# An antibody Fv against ClpS, one step at a time

The surface this antibody covers lies on ClpS, the ATP-dependent Clp protease adapter protein from Rhizobiaceae. It consists of two largely hydrophobic helical stretches and their adjoining loops, which offer aromatic and charged side chains. All structures and binding outcomes here come from computation, not measurement.

Target: MANDTTLKPTTKPKLERPKLYKVMLLNDDYTPREFVIMVLKAVFRMSEEAGYRVMMTAHKMGTSVVMVAAKDIAETKAQEAVDLAKAADFPLMFITEPEE

Starting design: VH: QVQLQESGPGLVKPSETLSLTCTVSGYSVSNYPLWNWIRQPFGKGLEWMGYILIEEFKAFNPSLKNRVTISRDTSKNQFSLKLSSVTAADTAVYYCARAKSPSSLDYWGQGTTVTVSS VL: DIQMTQSPSSLSASVGDRVTITCRASQDIRNRLNWYQQKPGKAPKLLIYYASNLQSGVPSRFSGSGSGTDYTFTISSLQPEDIATYFCQQAYGYLFTFGGGTKLEIK

Here is the predicted structure of the unmutated complex.
Amino acid sequence: MANDTTLKPTTKPKLERPKLYKVMLLNDDYTPREFVIMVLKAVFRMSEEAGYRVMMTAHKMGTSVVMVAAKDIAETKAQEAVDLAKAADFPLMFITEPEE
Amino acid sequence: QVQLQESGPGLVKPSETLSLTCTVSGYSVSNYPLWNWIRQPFGKGLEWMGYILIEEFKAFNPSLKNRVTISRDTSKNQFSLKLSSVTAADTAVYYCARAKSPSSLDYWGQGTTVTVSS
Amino acid sequence: DIQMTQSPSSLSASVGDRVTITCRASQDIRNRLNWYQQKPGKAPKLLIYYASNLQSGVPSRFSGSGSGTDYTFTISSLQPEDIATYFCQQAYGYLFTFGGGTKLEIK
Repeated sequence: MANDTTLKPTTKPKLERPKLYKVMLLNDDYTPREFVIMVLKAVFRMSEEAGYRVMMTAHKMGTSVVMVAAKDIAETKAQEAVDLAKAADFPLMFITEPEE
Repeated sequence: QVQLQESGPGLVKPSETLSLTCTVSGYSVSNYPLWNWIRQPFGKGLEWMGYILIEEFKAFNPSLKNRVTISRDTSKNQFSLKLSSVTAADTAVYYCARAKSPSSLDYWGQGTTVTVSS
Repeated sequence: DIQMTQSPSSLSASVGDRVTITCRASQDIRNRLNWYQQKPGKAPKLLIYYASNLQSGVPSRFSGSGSGTDYTFTISSLQPEDIATYFCQQAYGYLFTFGGGTKLEIK
């Protein structure tokens, strides 16, 4: 609907960028390194070298950031990875957190 | 009910490639269980050959020296085995099987005999 | 690679006997150990998964136990229909290995 902008100030709706979310890899002591790297390459499109660094960071720090994306993308990719791990009977886990 | 059925040639010449197909009914191969091939030489034990989860993740018995390829055709609800450069030592009954969580082989085909003969 | 040593390779027992078969893994496999029965001319059949869980439809005379590297399969009272070869299979990690099998005969 047209605004009555000639008679009073108008407030435009704020146009905000979508909030970004981190996908986090959690460390576990069972899932083989080969499987972890495969998931990082296949689901998150990492190089083998980058996947190795992410995996080692999760090993050392408990978690590692895998990607940053809009909420829907982050949640979809995290769920893809978790579902693949479940199918192979691994406890490998990815979660999402807001980036702030 | 889930059923698996092996098919393919029963006789293969040495040095050629053995090709088998497993047809799955009552369950979708795309539902991410592990789709396995196992073989058994006559009068001997079971030897796990490999599985496919997805095209990007397959696992193979290291003793088969990269001769094994496993693939799936989700449109036909099938998965397949290729074993290259066969010899008489590859004569066996070949089984396809599904592994469910926790990684146990709960459904097996009835087996198909493949003879490698010159 | 995880190697599985199954013993004995063959066993003869009478109906009603307790039968025990063992598998030893070359490393800790965290109970990821399954047992299969194969009757002559047939495909193997899953009996026990995750070391001790009985598969649906399997008689209660079959059981499994163990942990770490040492696992045991038991038939509490052998029946004539239990003539078969029994196999263990490890499922630790992403590679599978079968034990060598135990051929069980009656008498």

Numbering is sequential along each chain, not by an antibody scheme. Binder residues are labelled heavy or light; the rest belong to the target. Each step is compared with the parent, the best design so far.

## Step 1: phenylalanine in place of light Tyr92

Is this substitution expected to enhance or reduce affinity?

Prediction: Neither. Both rings rest against Tyr30, suggesting that the hydroxyl adds little. The parent stays.

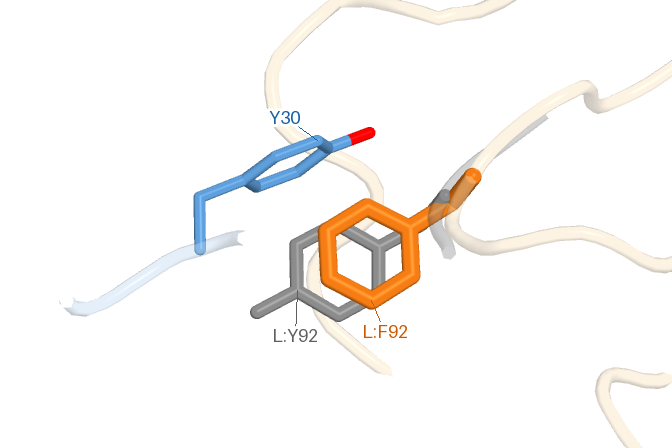
Phenylalanine in place of light Tyr92 beside Tyr30, with the old side chain gray, the new orange and target residues blue. In every panel, a dashed line is a polar contact in that particular model; the description keeps to bonds found in a majority of the models.

## Step 2: proline in place of heavy Tyr32, tyrosine in place of heavy Glu56

Does this pair hurt binding?

Prediction: No, it is essentially neutral. Heavy position 32 still only grazes the target, and heavy 56 still meets Ala42. The pose shifts, and light Arg32 trades its hydrogen bond to Tyr30 for bonds to the Ala88 and Asp89 backbone. Gains and losses may cancel; the parent stays.

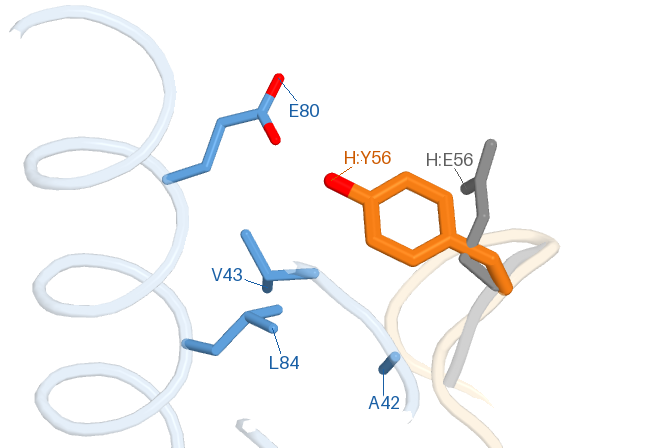
Tyrosine in place of heavy Glu56 near Ala42 and Leu84, with the old binder laid onto the new pose.

## Step 3: histidine in place of heavy Pro33

Is this variant a poorer binder than the parent?

Prediction: No, a better one. Proline had no steady contact, and histidine only brushes Ala87. However, heavy Leu34 now meets Ala88, and light Arg32 forms a salt bridge with Asp89. Removing proline's backbone constraint may let the loop settle better. This becomes the parent.

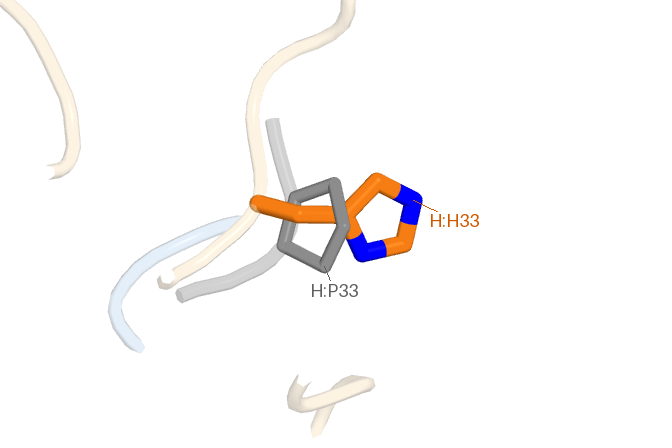
Histidine in place of heavy Pro33, with no target residue close enough to draw.

## Step 4: lysine in place of heavy Tyr32

What is the binding consequence?

Prediction: None. Tyrosine lay against Asp83 and Leu84; lysine keeps Leu84, plausibly through its hydrocarbon stem. The pose shifts, exchanging some hydrophobic contacts for others. The parent stays.

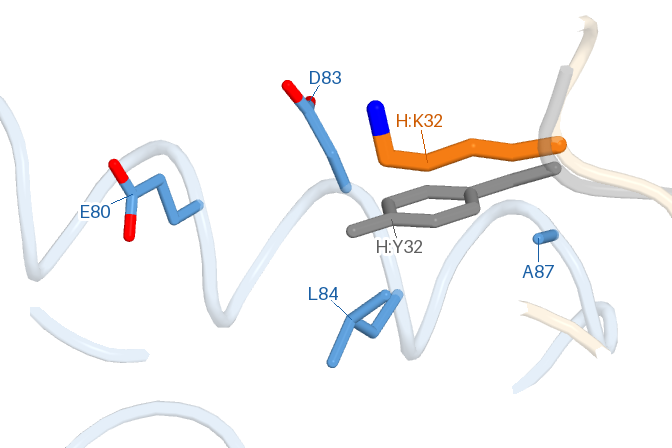
Lysine in place of heavy Tyr32, near Asp83 and Leu84.

## Step 5: glycine in place of heavy Ser103

True or false: this variant would outperform the parent.

Prediction: False, it would underperform. Serine's faint contact with Ala88 and Asp89 disappears, though heavy Pro102 now reaches Asp89. So small a loss hardly explains the result; glycine may also loosen the loop. The parent stays.

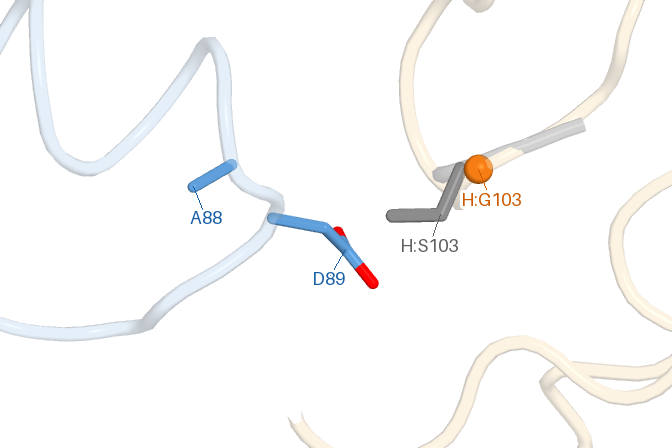
Glycine in place of heavy Ser103, near Ala88 and Asp89.

## Step 6: phenylalanine in place of heavy Leu34, valine in place of heavy Ile54

Imagine only these two changes. How would affinity compare?

Prediction: Far lower. Leucine touched Ala88, and isoleucine touched Met38 and Leu84; the variant has no reliable pose. The ring might crowd the interface, or valine might leave a gap, but their effects cannot be separated. The parent stays.

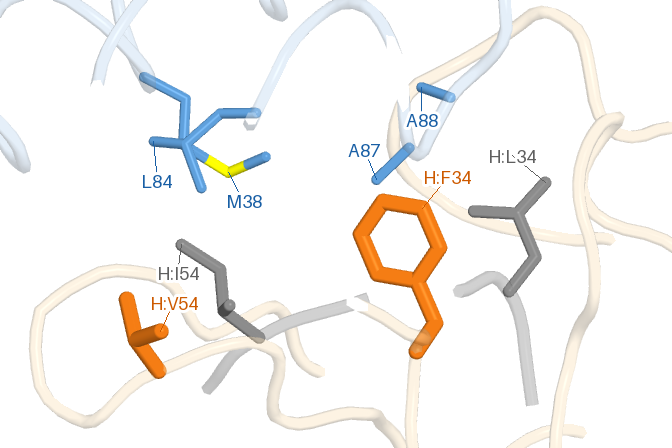
Phenylalanine in place of heavy Leu34 and valine in place of heavy Ile54, with Met38, Leu84 and Ala88.

## Step 7: leucine in place of heavy Phe57

Should this substitution enhance or reduce affinity?

Prediction: Enhance it. Phenylalanine reached Phe35 and Met38; leucine keeps both and adds Val39, Ala42 and Leu84. A branched side chain seems to fit between the helices better than a flat ring. Light Tyr94 also gains Phe35 and Met38, although a few other contacts go. This becomes the parent.

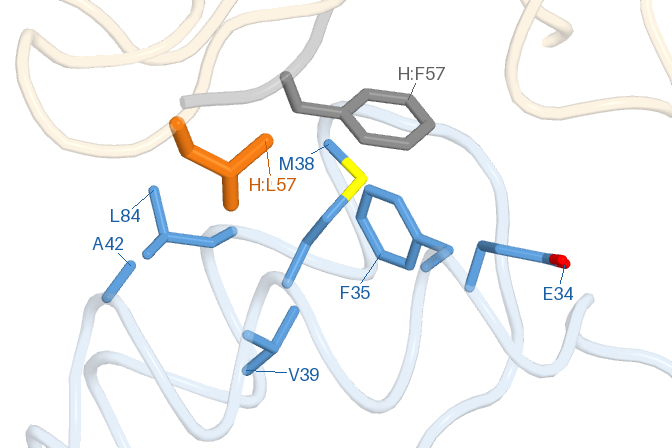
Leucine in place of heavy Phe57, among Phe35, Met38, Val39, Ala42 and Leu84.

## Step 8: glycine in place of heavy Leu34

Does this change harm binding?

Prediction: Yes, severely. The Ala88 contact vanishes, and heavy Leu53 loses Leu84. Leucine probably supports the neighbouring loop as well as touching the target. The parent stays.

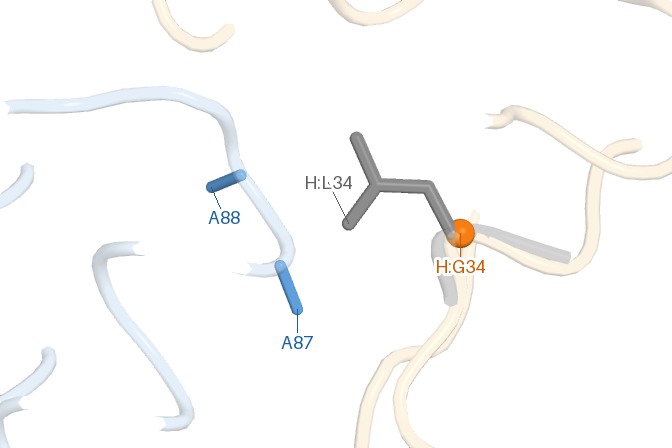
Glycine in place of heavy Leu34, near Ala87 and Ala88.

## Step 9: arginine in place of light Tyr94

Does this make a poorer binder than the parent?

Prediction: Yes, a poorer one. Arginine keeps tyrosine's contacts with Pro32, Glu34, Phe35 and Met38, adding Phe90 and a salt bridge to Glu34. But the pose shifts: heavy Leu57 loses Ala42, and heavy Ser101 its hydrogen bond to Asp89. The charge pair apparently cannot make up for the ring's fit. The parent stays.

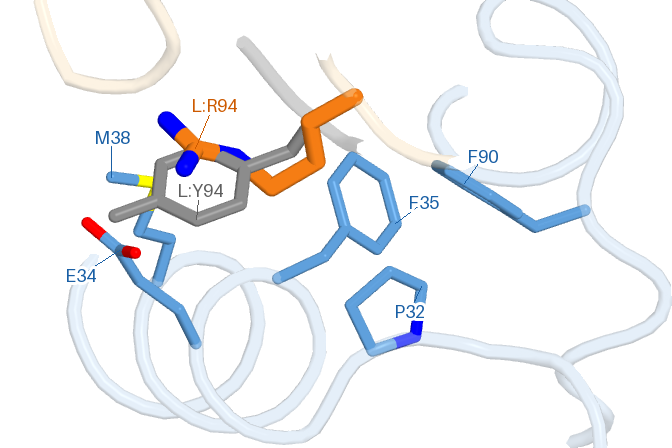
Arginine in place of light Tyr94, with Pro32, Glu34, Phe35, Met38 and Phe90.

## Step 10: asparagine in place of light Tyr94

What verdict describes the effect on binding?

Prediction: Decline. Short, polar asparagine gives up tyrosine's contacts and touches only Phe90, and the same heavy-chain contacts go as with arginine. Both results suggest that a broad ring helps seat the whole Fv. The parent stays.

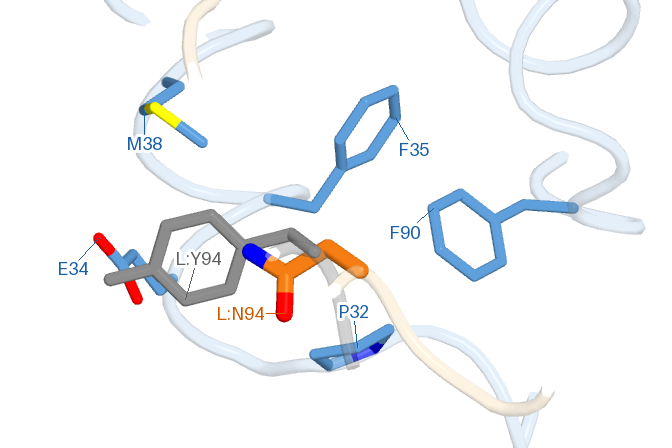
Asparagine in place of light Tyr94, with Pro32, Glu34, Phe35, Met38 and Phe90.

## Step 11: serine in place of heavy Leu57

True or false: this variant would bind better than the parent.

Prediction: False, it would bind far worse. Leucine lay across the hydrophobic patch around Phe35, Met38 and Val39; with serine, no dependable pose emerges. Serine is probably too small and polar to cover that surface. The parent stays.

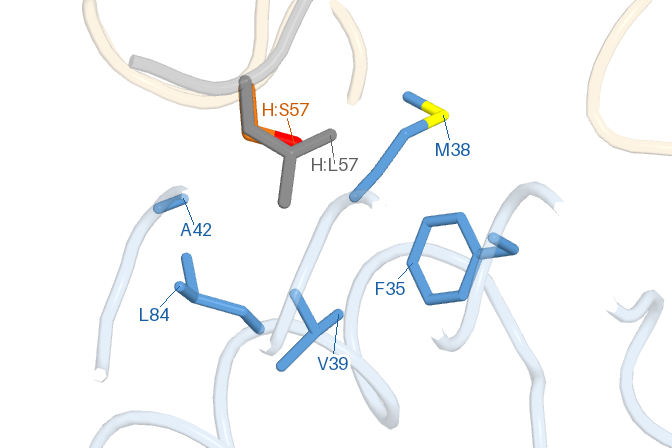
Serine in place of heavy Leu57, laid onto the earlier pose, with Phe35, Met38 and Val39.

## Step 12: glycine in place of heavy Ser103

Picture this substitution in the current parent. How would affinity compare?

Prediction: Lower. Here serine hydrogen-bonds to Asp89 through both backbone and side chain, whereas glycine makes no steady contact. Heavy Leu57 also loses Val39. With step 5, this suggests that serine steadies the loop beside Asp89. The parent stays.

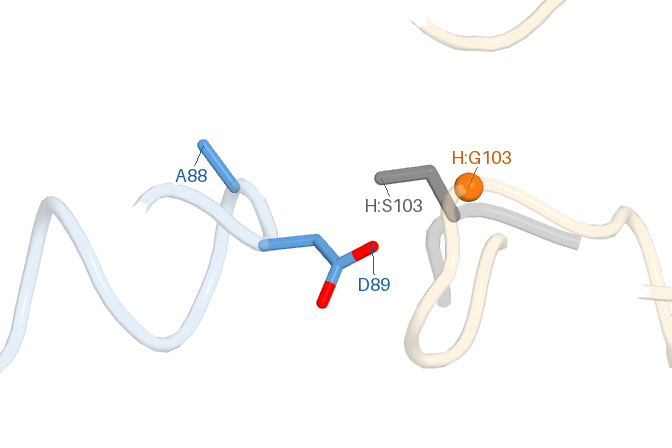
Glycine in place of heavy Ser103, beside Ala88 and Asp89.

## Step 13: asparagine in place of heavy Ser101

Is this expected to raise or lower affinity?

Prediction: Neither. A hydrogen bond to Asp89 gives way to one with the Lys86 backbone, apparently an even trade. The parent stays.

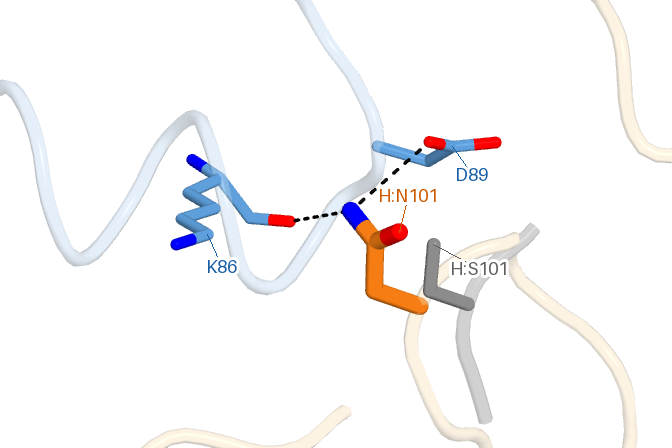
Asparagine in place of heavy Ser101, with Lys86 and Asp89.

## Step 14: lysine in place of heavy Tyr32, methionine in place of heavy Tyr51

Would these substitutions hurt binding?

Prediction: Yes, binding suffers. Lysine leaves Asp83 and Leu84 and just skims Ala87, while methionine loses tyrosine's faint touch on Phe35. Heavy Leu57 loses Val39 and Ala42. Lysine alone was neutral in step 4, but in a different parent, so blame remains uncertain. The parent stays.

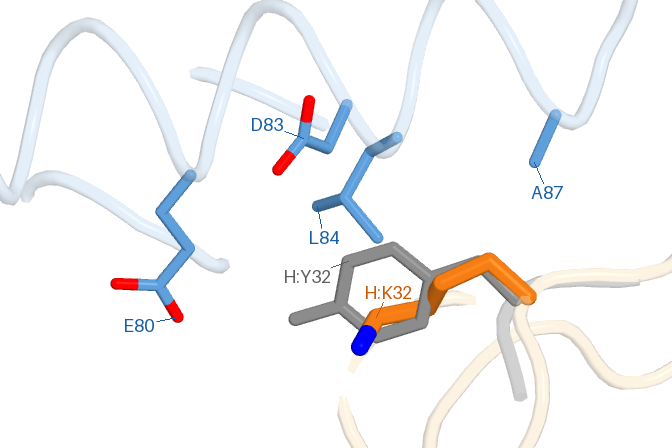
Lysine in place of heavy Tyr32, with Asp83, Leu84 and Ala87.

## Step 15: asparagine in place of heavy Tyr32, aspartate in place of heavy Ser103

Is this variant a weaker binder than the parent?

Prediction: Yes, much weaker. Asparagine only grazes tyrosine's partners, Asp83 and Leu84. Aspartate touches Ala88 but loses serine's bonds to Asp89, and the pose shifts. Repulsion between the two aspartates is plausible, though neither substitution is tested alone. The parent stays.

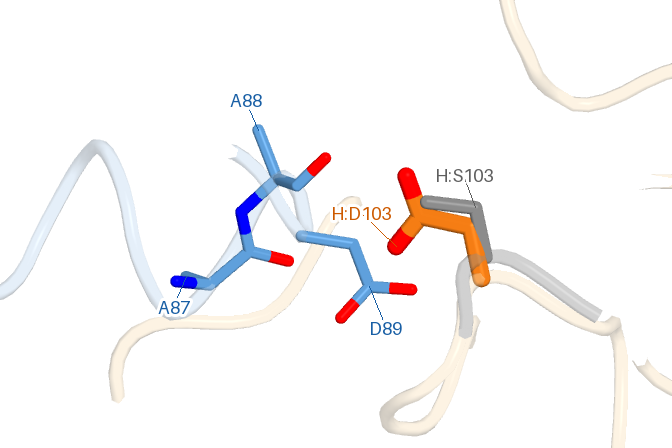
Aspartate in place of heavy Ser103, near Ala88 and Asp89.

## Step 16: glycine in place of heavy Leu53

What happens to binding?

Prediction: Collapse. Leucine covered Leu84 and Ala87; without it, no trustworthy pose is found. Glycine presumably leaves a hole against this helix. The parent stays.

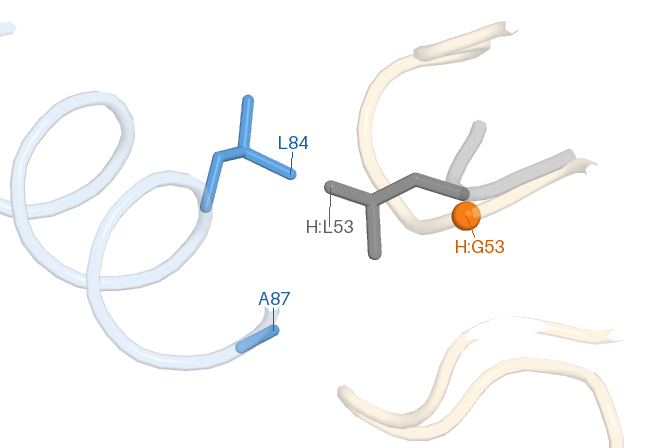
Glycine in place of heavy Leu53, laid onto the earlier pose, with Leu84 and Ala87.

## Step 17: leucine in place of heavy Ala99, threonine in place of heavy Ser104

True or false: this pair would outperform the parent.

Prediction: True. Neither position steadily touches the target before or after, so contacts do not explain the gain. The bulkier side chains might brace CDR-H3, but neither can be credited alone. This becomes the parent.

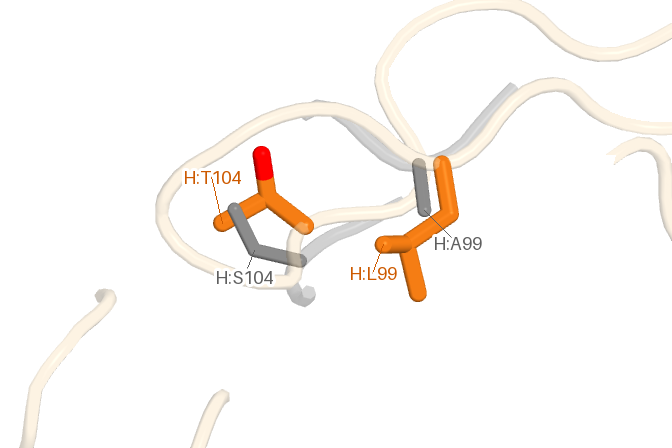
Leucine in place of heavy Ala99 and threonine in place of heavy Ser104, with no target residue close enough to draw.

## The best design

The step 17 variant carries heavy His33, Leu57, Leu99 and Thr104. It is predicted to bind far better than the start, with a confidently modelled interface.

Final design: VH: QVQLQESGPGLVKPSETLSLTCTVSGYSVSNYHLWNWIRQPFGKGLEWMGYILIEELKAFNPSLKNRVTISRDTSKNQFSLKLSSVTAADTAVYYCARLKSPSTLDYWGQGTTVTVSS VL: DIQMTQSPSSLSASVGDRVTITCRASQDIRNRLNWYQQKPGKAPKLLIYYASNLQSGVPSRFSGSGSGTDYTFTISSLQPEDIATYFCQQAYGYLFTFGGGTKLEIK

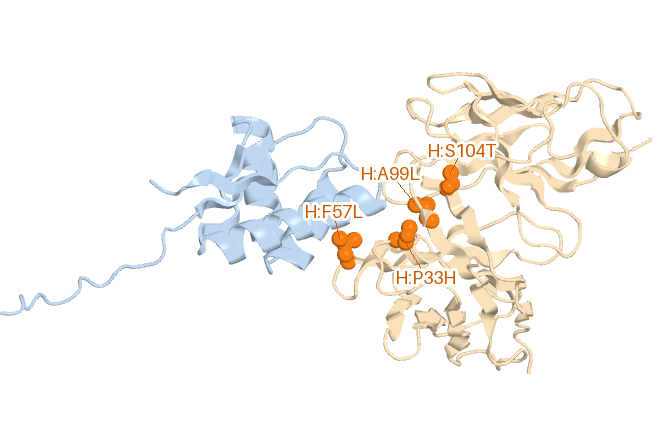
The final complex, with the target pale blue, the binder pale orange and the changed side chains as orange spheres.

## What this target wants

The predictions favor a core of leucines: heavy 57 against Phe35, Met38, Val39 and Ala42, heavy 53 against Leu84 and Ala87, and heavy 34 against Ala88. Around it they favor tyrosine at light 94, spanning Pro32 to Phe90, and serine at heavy 103, bonding to Asp89. Either ring tried at light 92 suits Tyr30, and heavy 101 accepts serine or asparagine. Residues with little or no contact also matter: histidine is favored over proline at heavy 33, as is the pair of heavy Leu99 and Thr104.

They disfavor shrinking the core leucines to glycine or serine, putting glycine at heavy 103, and giving up light Tyr94, even for a salt bridge. More tentatively, avoid a negative charge facing Asp89.